# A helical minibinder against an Acinetobacter type I secretion domain

The starting design was an 87-residue helical minibinder, set against a Type I secretion C-terminal target domain-containing protein from Acinetobacter, possibly just one domain of that protein.

Target sequence: MINIDQVNQILNYADDPADNLLQGGAGDDILTGGAGADTAIYYLLNNADATGGNGTYTWTDFNAVEGDTIDVSALLSDQAVDASNLGNYITLEQRGDDTVVTIDRDGSDTNTTFARADLLILQNVDSATLQLDDIIKYNPI

Starting binder sequence: PSLLDLFRMALELVRRGASIIEIMRIERMMVKRVLREYGEIHAEQIERLFNILLRAMIKKNPKGKKRAYEAMERIYEIYKADEEANQ

In silico complex, binder last:
């Protein structure tokens, strides 16, 4: 039998709660990172759509000045993405007070497997203040 | 591969500097296995372990990566002892 408290103590010691790794799983989840440089990371859950099965998340307190980022490397791992072509895969669209991150997993839409989809809603973020290459992590490390 | 094999594979991947994609793949396998064998609370702990590790890797924080690796070693030993008690 595994001692839950013992494992939690190990995890608490290893954890640095200032910087968060945010993941929602399937469904249109709501993410809150709090202070610090947070990263929303996307697993490739399935190939049902361009979101990799994650749906469209809402990030309530995204702040690029704090170093918040979005890691889509798993969704684009079969593509040769660099700074010059990133805009073929990821776009930022202003929708009211919010910025919406859209994804085309195939790039430059011709006969693609997936239609471009809304990946993430950044609440109360002006897209004009963002630089795509600063906030999107697309290369595996 | 057994759950213990997956722990050993994950530890080796971290030690040799494997990519976050490789780490995420083994995480999914381990979480599914722990969920089946031990249940949701234990699977959530494994998810948290990998969250700590992946955050350190993404932020290029070598001290954080080392702490996560050591946590994984300690948690592996706990699971190993439980497996041996079930023999």
């Amino acid at each position: 039998m595994i001692n839950i408290d013992q494992v939690n103590q190990i995890l608490n010691y290893a954890d640095d709660p200032a910087d968060n790794l945010l993941q929602g799983g399937a469904g249109d989840d709501i993410l809150t990172g709090g202070a610090g440089a947070d990263t929303a990371i996307y697993y490739l859950l399935n190939n049902a759509d361009a979101t990799g099965g994650n749906g469209t998340y809402t990030w309530t307190d995204f702040n690029a000045v704090e170093g918040d980022t979005i890691d889509v490397s798993a969704l684009l791992s079969d593509q040769a993405v660099d700074a010059s072509n990133l805009g073929n895969y990821i776009t930022l669209e202003q929708r009211g007070d919010d910025t919406v991150v859209t994804i085309d997993r195939d790039g430059s839409d011709t006969n693609t497997t997936f239609a471009r989809a809304d990946l993430l809603i950044l609440q109360n973020v002006d897209s004009a203040t963002l630089q795509l290459d600063d906030i999107i992590k697309y290369n595996p490390i | 591969p057994s759950l213990l094999d997956l722990f050993r594979m994950a530890l080796e991947l971290v030690r040799r500097g494997a990519s976050i994609i490789e780490i995420m793949r083994i995480e999914r396998m381990m979480v599914k296995r722990v969920l089946r064998e031990y249940g949701e609370i234990h699977a959530e702990q494994i998810e948290r372990l990998f969250n700590i590790l992946l955050r350190a890797m993404i932020k290029k924080n070598p001290k954080g990566k080392k702490r996560a690796y050591e946590a994984m070693e300690r948690i592996y030993e706990i699971y190993k002892a439980d497996e041996e008690a079930n023999q």

Binder helices 3 and 4 lay along the target's N-terminal helix, where binder L49, I52 and I75 gathered around target L11. Helix 3 continued past the target's acidic loop, from D15 to D19, and on to target L21. Binder helix 2 covered a second patch, formed by target I41, Y43 and A74 and the C-terminal P140 and I141.

Every structure and every verdict on binding here came from computation, with no experiment behind it. Each mutant was made from the best design so far, the template, and compared with it.

## The N-terminal helix and the patch under helix 2

The R28L+Q45L mutant was predicted to bind better than the starting design. Binder Q45 had lain against target I4, V7 and L11 while hydrogen bonding to N8 and the backbone of I4. Leucine gave up those bonds and kept the packing, plausibly a better match for such a greasy surface. At binder position 28, leucine stayed on target Y43 but lost the arginine's contact with target L45 and its bond to the L44 backbone. Neither swap was tested alone, so the credit belonged to the pair, and this mutant became the template.

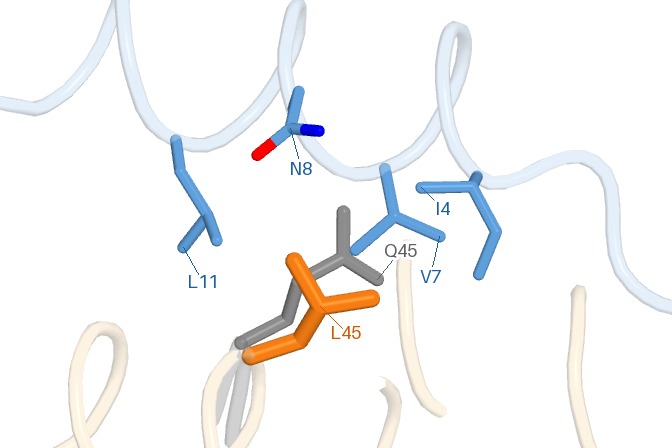
Binder Q45L beside target I4, V7, N8 and L11, with the old side chain in gray, the new one in orange and the target's residues in blue. The close-ups each come from a single predicted structure, whose polar contacts are dashed; a bond that most other predictions lack is treated as absent in the text.

I21M+A71V was computed to be unfavorable. Binder I21 had rested on target S73, A74 and P140, and methionine traded S73 for S77. Binder A71 had only grazed target I10 and A14, whereas valine pressed on both and on L11. Meanwhile binder M24 lost touch with target A74, and binder L45 with target L11. The new side chains may have disturbed their neighbors' seating, though either could have been responsible. The template stayed as it was.

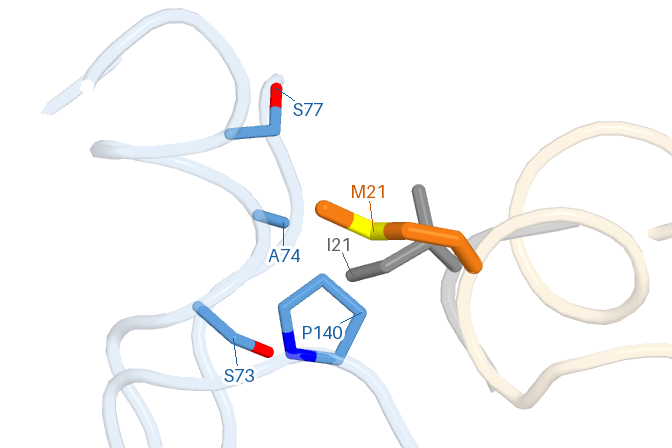
Binder I21M with target S73, A74, S77 and P140.

## The C-terminus and the acidic loop

M57H left predicted binding about the same. The binder's methionine had hardly reached target I141, and histidine made fuller contact with it. Extra contact at this spot apparently offered little, and the swap was not kept.

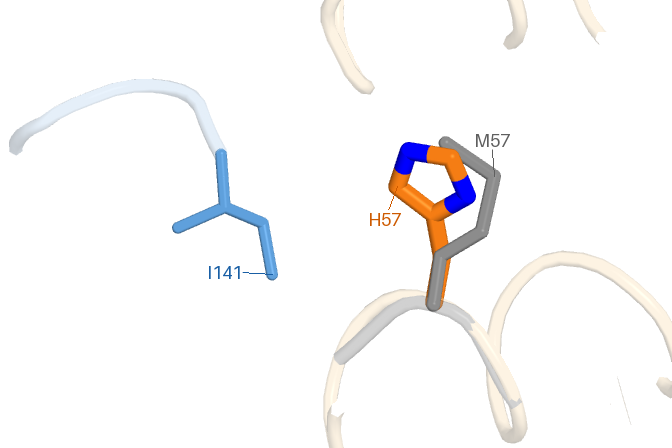
Binder M57H next to target I141.

With R55A, the binder was predicted to bind better. The arginine had looked well employed, forming a salt bridge with target D15, hydrogen bonding to the backbone of D16 and D19, and lying on N20 and L21. Alanine simply sat against D19 and L21, while binder N61 picked up a hydrogen bond to target D16. A long charged side chain pays to shed water and hold still, and here its bonds may not have covered that cost. R55A went into the template.

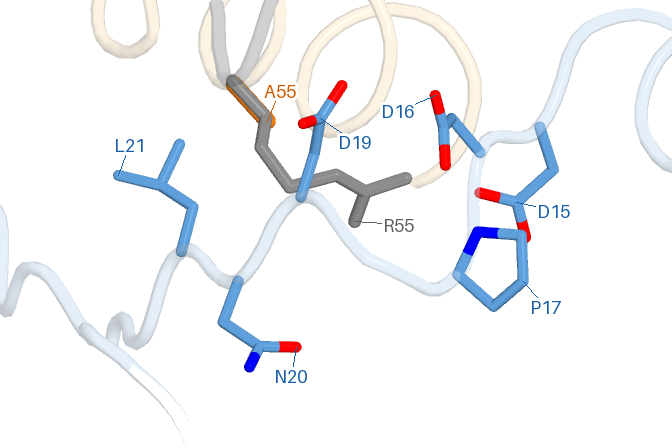
Binder R55A along the target loop containing D15, D16, D19, N20 and L21.

I21E was computed to be strongly unfavorable. Where the binder's isoleucine had fitted against target S73, A74 and P140, the glutamate mutant gave no reliable bound structure at all. The likely reason was a carboxylate forced into a largely nonpolar site, with no positive partner among those residues. The template kept its isoleucine.

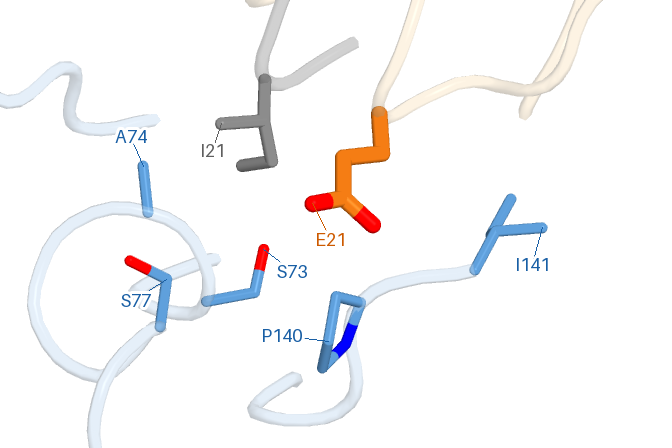
Binder I21E amid target S73, A74, S77, P140 and I141.

## Around target A14 and L21

The A71M mutant was predicted to bind far worse and was set aside. Like valine before it, methionine turned the binder's glancing contact with target I10 and A14 into packing on I10, L11 and A14. The bond from binder N61 to target D16 also disappeared. Both mutants that enlarged position 71 had done poorly, which suggested that the helices were already close here and that extra bulk acted as a wedge.

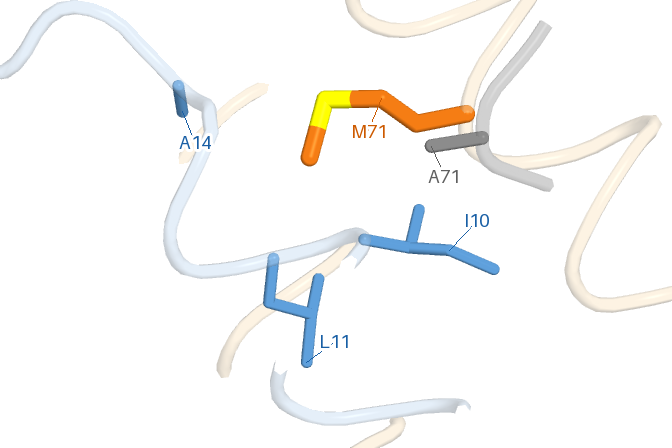
Binder A71M facing target I10, L11 and A14.

I58V, by contrast, was computed to be favorable. The binder's isoleucine had touched target L21 and T39, and valine retained both while adding I141. Removing a methyl group may have let this end of helix 3 settle more comfortably toward the target's C-terminus. The valine was carried forward.

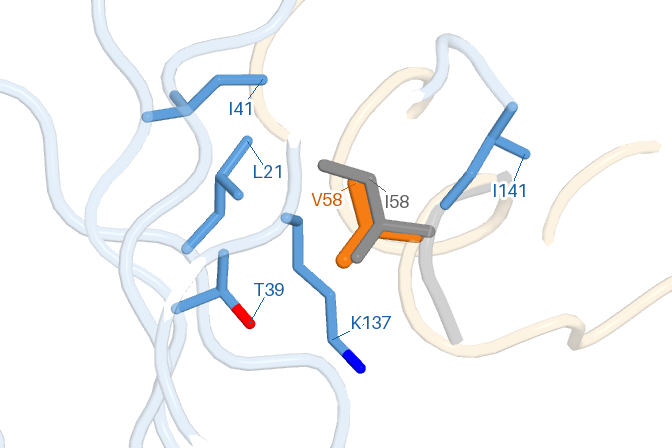
Binder I58V among target L21, T39, I41, K137 and I141.

The triple mutant H42Y+N51H+K66R was predicted to bind better and became the template. At binder position 42, tyrosine preserved the histidine's packing on target I2 and I4 and added a hydrogen bond to the I2 backbone. Binder N51 had bonded to the backbone of target L21. Histidine instead bonded to D19 and Q23 and lay against those residues and L21, a sensible use of a polar ring on a mixed surface. Binder position 66 made no lasting target contact with either side chain. Nearby, binder A55 and K59 lost contact with target D19, and K59 lost its bond to the A37 backbone. The gain could not be assigned to any one swap.

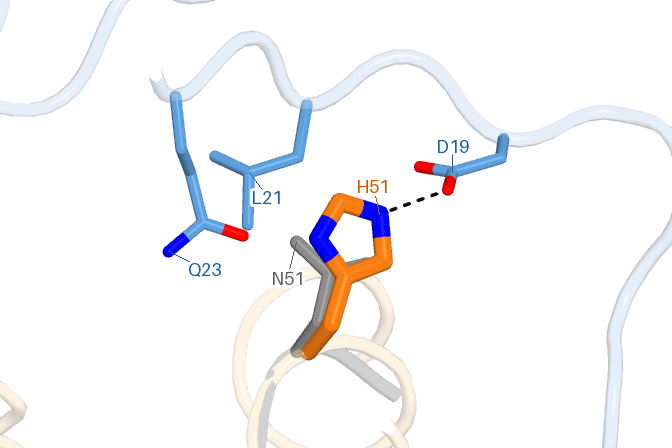
Binder N51H with target D19, L21 and Q23.

## The middle of helix 3 and the start of helix 2

R25G+R48M was computed to be highly unfavorable. Binder R25 had hydrogen bonded to target S77. Binder R48 had stretched over target L11 and N12, bonding to N12 and forming a salt bridge with D15. The mutant could not be placed on the target with any confidence. Methionine could supply neither of R48's polar interactions, and glycine both removed R25's bonding group and may have weakened helix 2. Either could have caused the drop, and both arginines stayed.

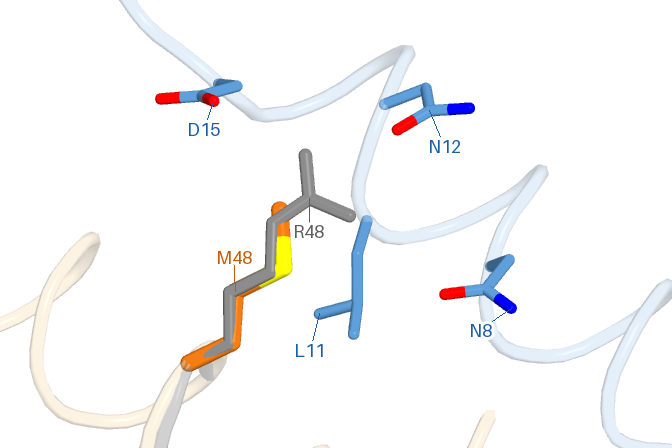
Binder R48M, overlaid on the template's pose, near target N8, L11, N12 and D15.

I20L+L54A+A55V was also predicted to bind much worse, leaving the template unchanged. Binder I20 had packed on target P140 and I141, with a main-chain hydrogen bond to I141, while leucine only brushed target I41 and I141. Binder position 54 was marginal to target L21 and Y43 both before and after. At binder position 55, valine added target D19 to the alanine's contact with L21. Helix 2 loosened more widely, as binder I21 lost target S73, M24 lost target I41, and E27 lost its bond to target Y43. That pattern suggested a poorer fit beginning at position 20, though the other swaps could have contributed.

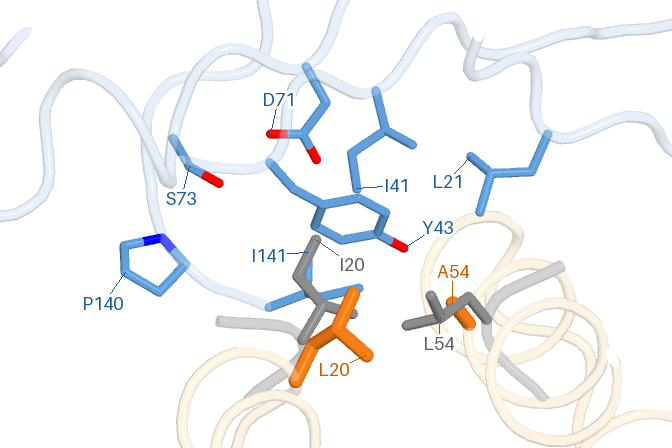
Binder I20L and L54A, with target residues including L21, I41, Y43, P140 and I141.

For S19V+R48G+I52K, the computed effect was severely unfavorable. No dependable complex emerged, and none of the swaps was kept. Binder S19 had been only lightly in touch with target P140 and I141, but the other two positions were central. Glycine stripped away R48's interactions with target L11, N12 and D15. Lysine put a charge where binder I52 had packed on target L11, A14 and D15, and it probably suited the nonpolar part of that site badly. Both mutants lacking R48 had now lost their pose, though each carried other swaps.

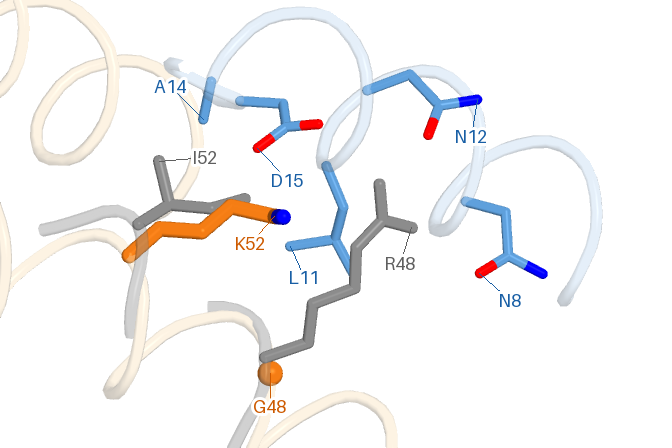
Binder I52K and R48G opposite target N8, L11, N12, A14 and D15.

## The target's N-terminal tip

L45M+D82E was predicted to bind about as well as the template and did not replace it. Methionine at binder position 45 covered target I4, V7 and L11, just as leucine had. At binder position 82, glutamate stayed against target M1 and I2 but lost the aspartate's hydrogen bond to the M1 backbone. A bond to a chain end, which is often mobile and exposed, may have been worth little.

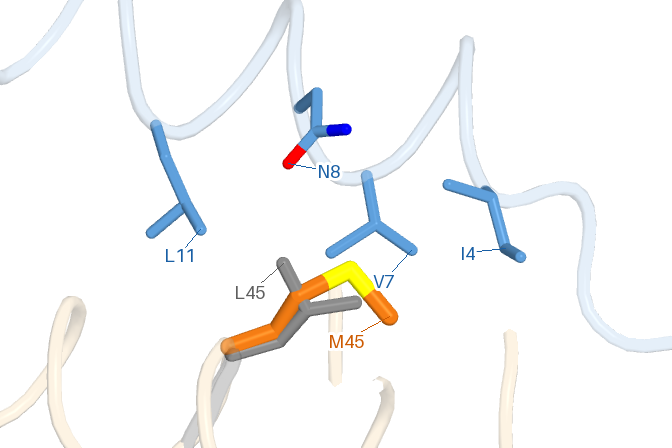
The L45M swap of the binder's L45M+D82E mutant, against target I4, V7, N8 and L11.

Y79F was computed to be neutral and was not adopted. Either binder ring lay on target I2, and binder I78 gained a contact with target V7 in the mutant. The tyrosine's hydroxyl had no bonding partner on the target, which probably explained why it could go unnoticed.

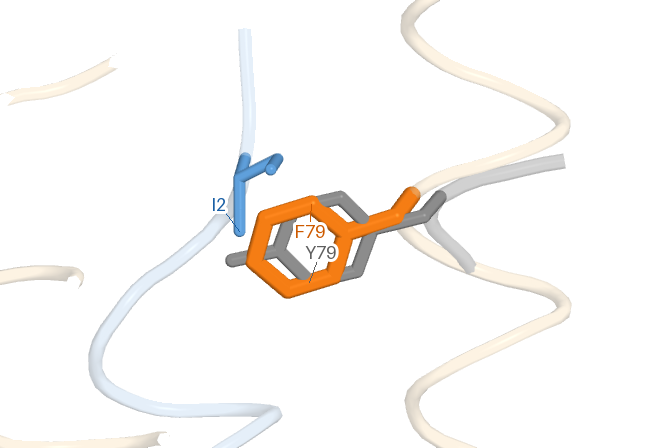
Binder Y79F beside target I2.

L45M on its own made no real difference to predicted binding. Once again the binder's methionine matched leucine's contacts with target I4, V7 and L11, so this patch seemed content with either nonpolar side chain. The result also implied that D82E had been roughly neutral. Leucine remained in the template.

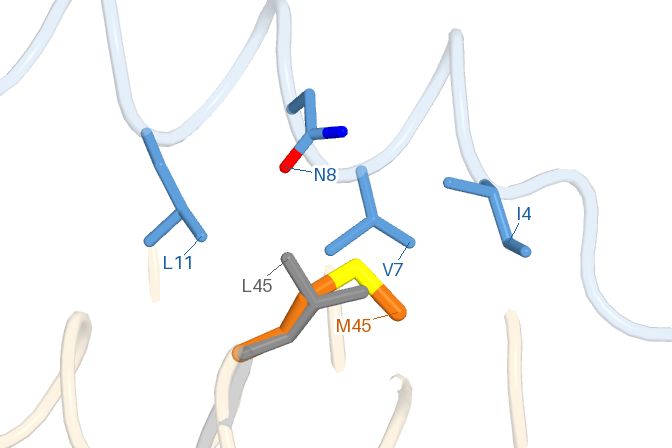
Binder L45M alone, with target I4, V7, N8 and L11.

The Y42A mutant was predicted to bind much like the template, which kept its tyrosine. Alanine lost the binder ring's packing on target I2 and I4 and its bond to the I2 backbone, leaving only a faint touch on I4. Binder L45 gained contact with target N8. Since the ring proved dispensable, N51H looked the likelier source of the gain in H42Y+N51H+K66R, although it was never tested alone.

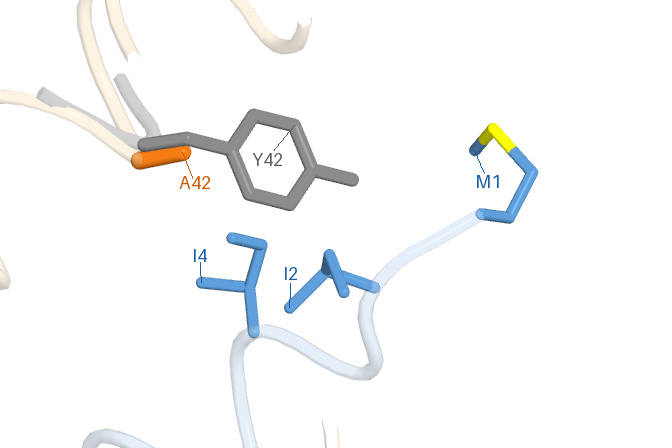
Binder Y42A near target M1, I2 and I4.

## The strand at target I41 and Y43

M24I was computed to be sharply unfavorable and was not kept. Binder M24 had lain across target I41 and Y43, and with isoleucine there was no trustworthy pose. Both side chains are hydrophobic and similar in size, so shape was the probable issue. Methionine is slender and flexible, while isoleucine is shorter and branches right beside the backbone.

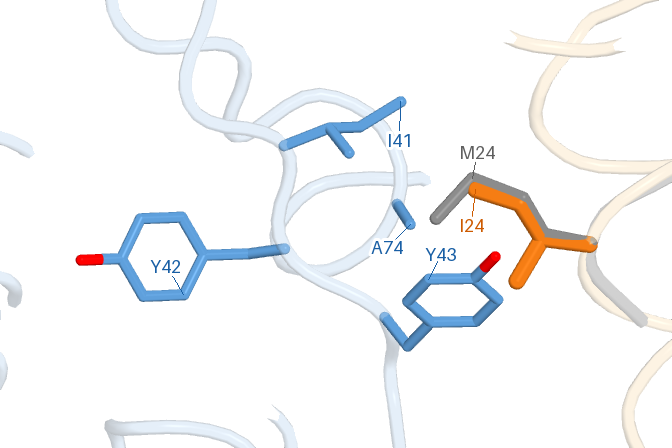
Binder M24I, overlaid on the template's pose, by target I41, Y42, Y43 and A74.

M24V was likewise predicted to bind far worse, again without a credible pose, and methionine stayed. Valine shares isoleucine's early branch and is smaller still, so reducing the bulk offered no rescue. The binder seemed to need methionine's reach or flexibility to meet target I41 and Y43, though the two branched side chains may also have destabilized helix 2.

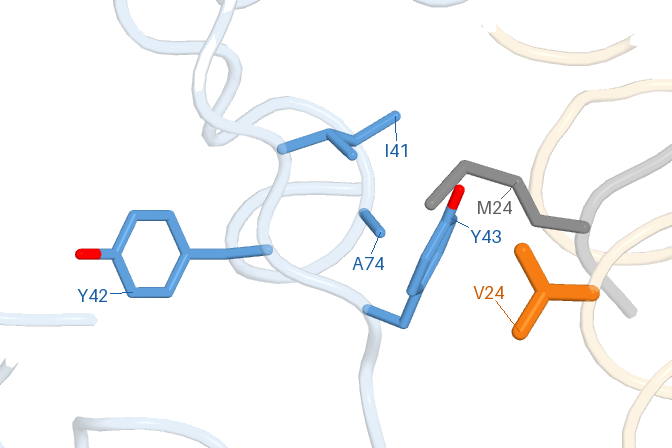
Binder M24V by target I41, Y42, Y43 and A74.

## What the target wants from a binder

The best design carried R28L+H42Y+Q45L+N51H+R55A+I58V+K66R. It was predicted to bind far better than the starting design, with a confidently modelled interface.

Final binder sequence: PSLLDLFRMALELVRRGASIIEIMRIELMMVKRVLREYGEIYAELIERLFHILLAAMVKKNPKGKRRAYEAMERIYEIYKADEEANQ

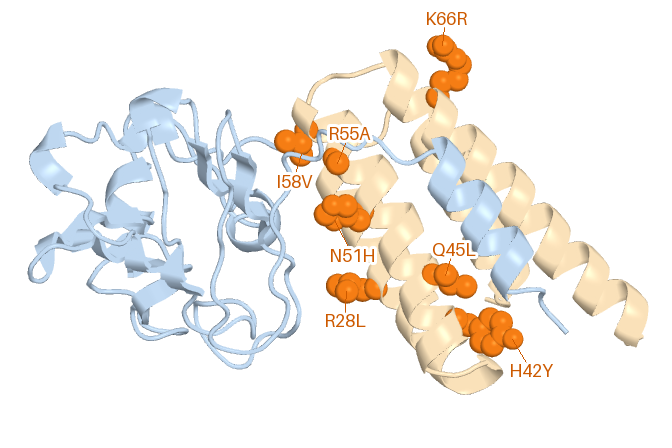
The whole final complex, with the target in pale blue, the binder in pale orange and the side chains that differ from the start as orange spheres.

The predictions favored two well-fitted nonpolar patches. On the target's N-terminal helix, that meant leucine or methionine at binder position 45, alongside binder L49, I52 and I75, with a small alanine at 71. On the patch spanning target I41, Y43, A74 and the C-terminus, they favored binder I20, I21 and M24, with L28 at the edge. The clearest evidence was for positions 21 and 24, where single swaps were enough to lose the pose.

Near the acidic loop and target L21, the predictions preferred compact side chains, alanine at binder position 55 and valine at 58. Polar groups appeared useful in particular places, with binder R48 reaching target N12 and D15 and binder H51 reaching D19 and Q23, though both judgments rested on combined swaps. Binder positions 42, 57, 79 and 82 tolerated the changes tried.

The predictions argued against a negative charge at binder position 21, early branching at 24 and added bulk at 71. Less certainly, they also argued against a charge at 52, leucine at 20 and removing the arginines at 25 and 48. Throughout, a side chain's fit to its site was a better guide to predicted binding than how many target residues it touched.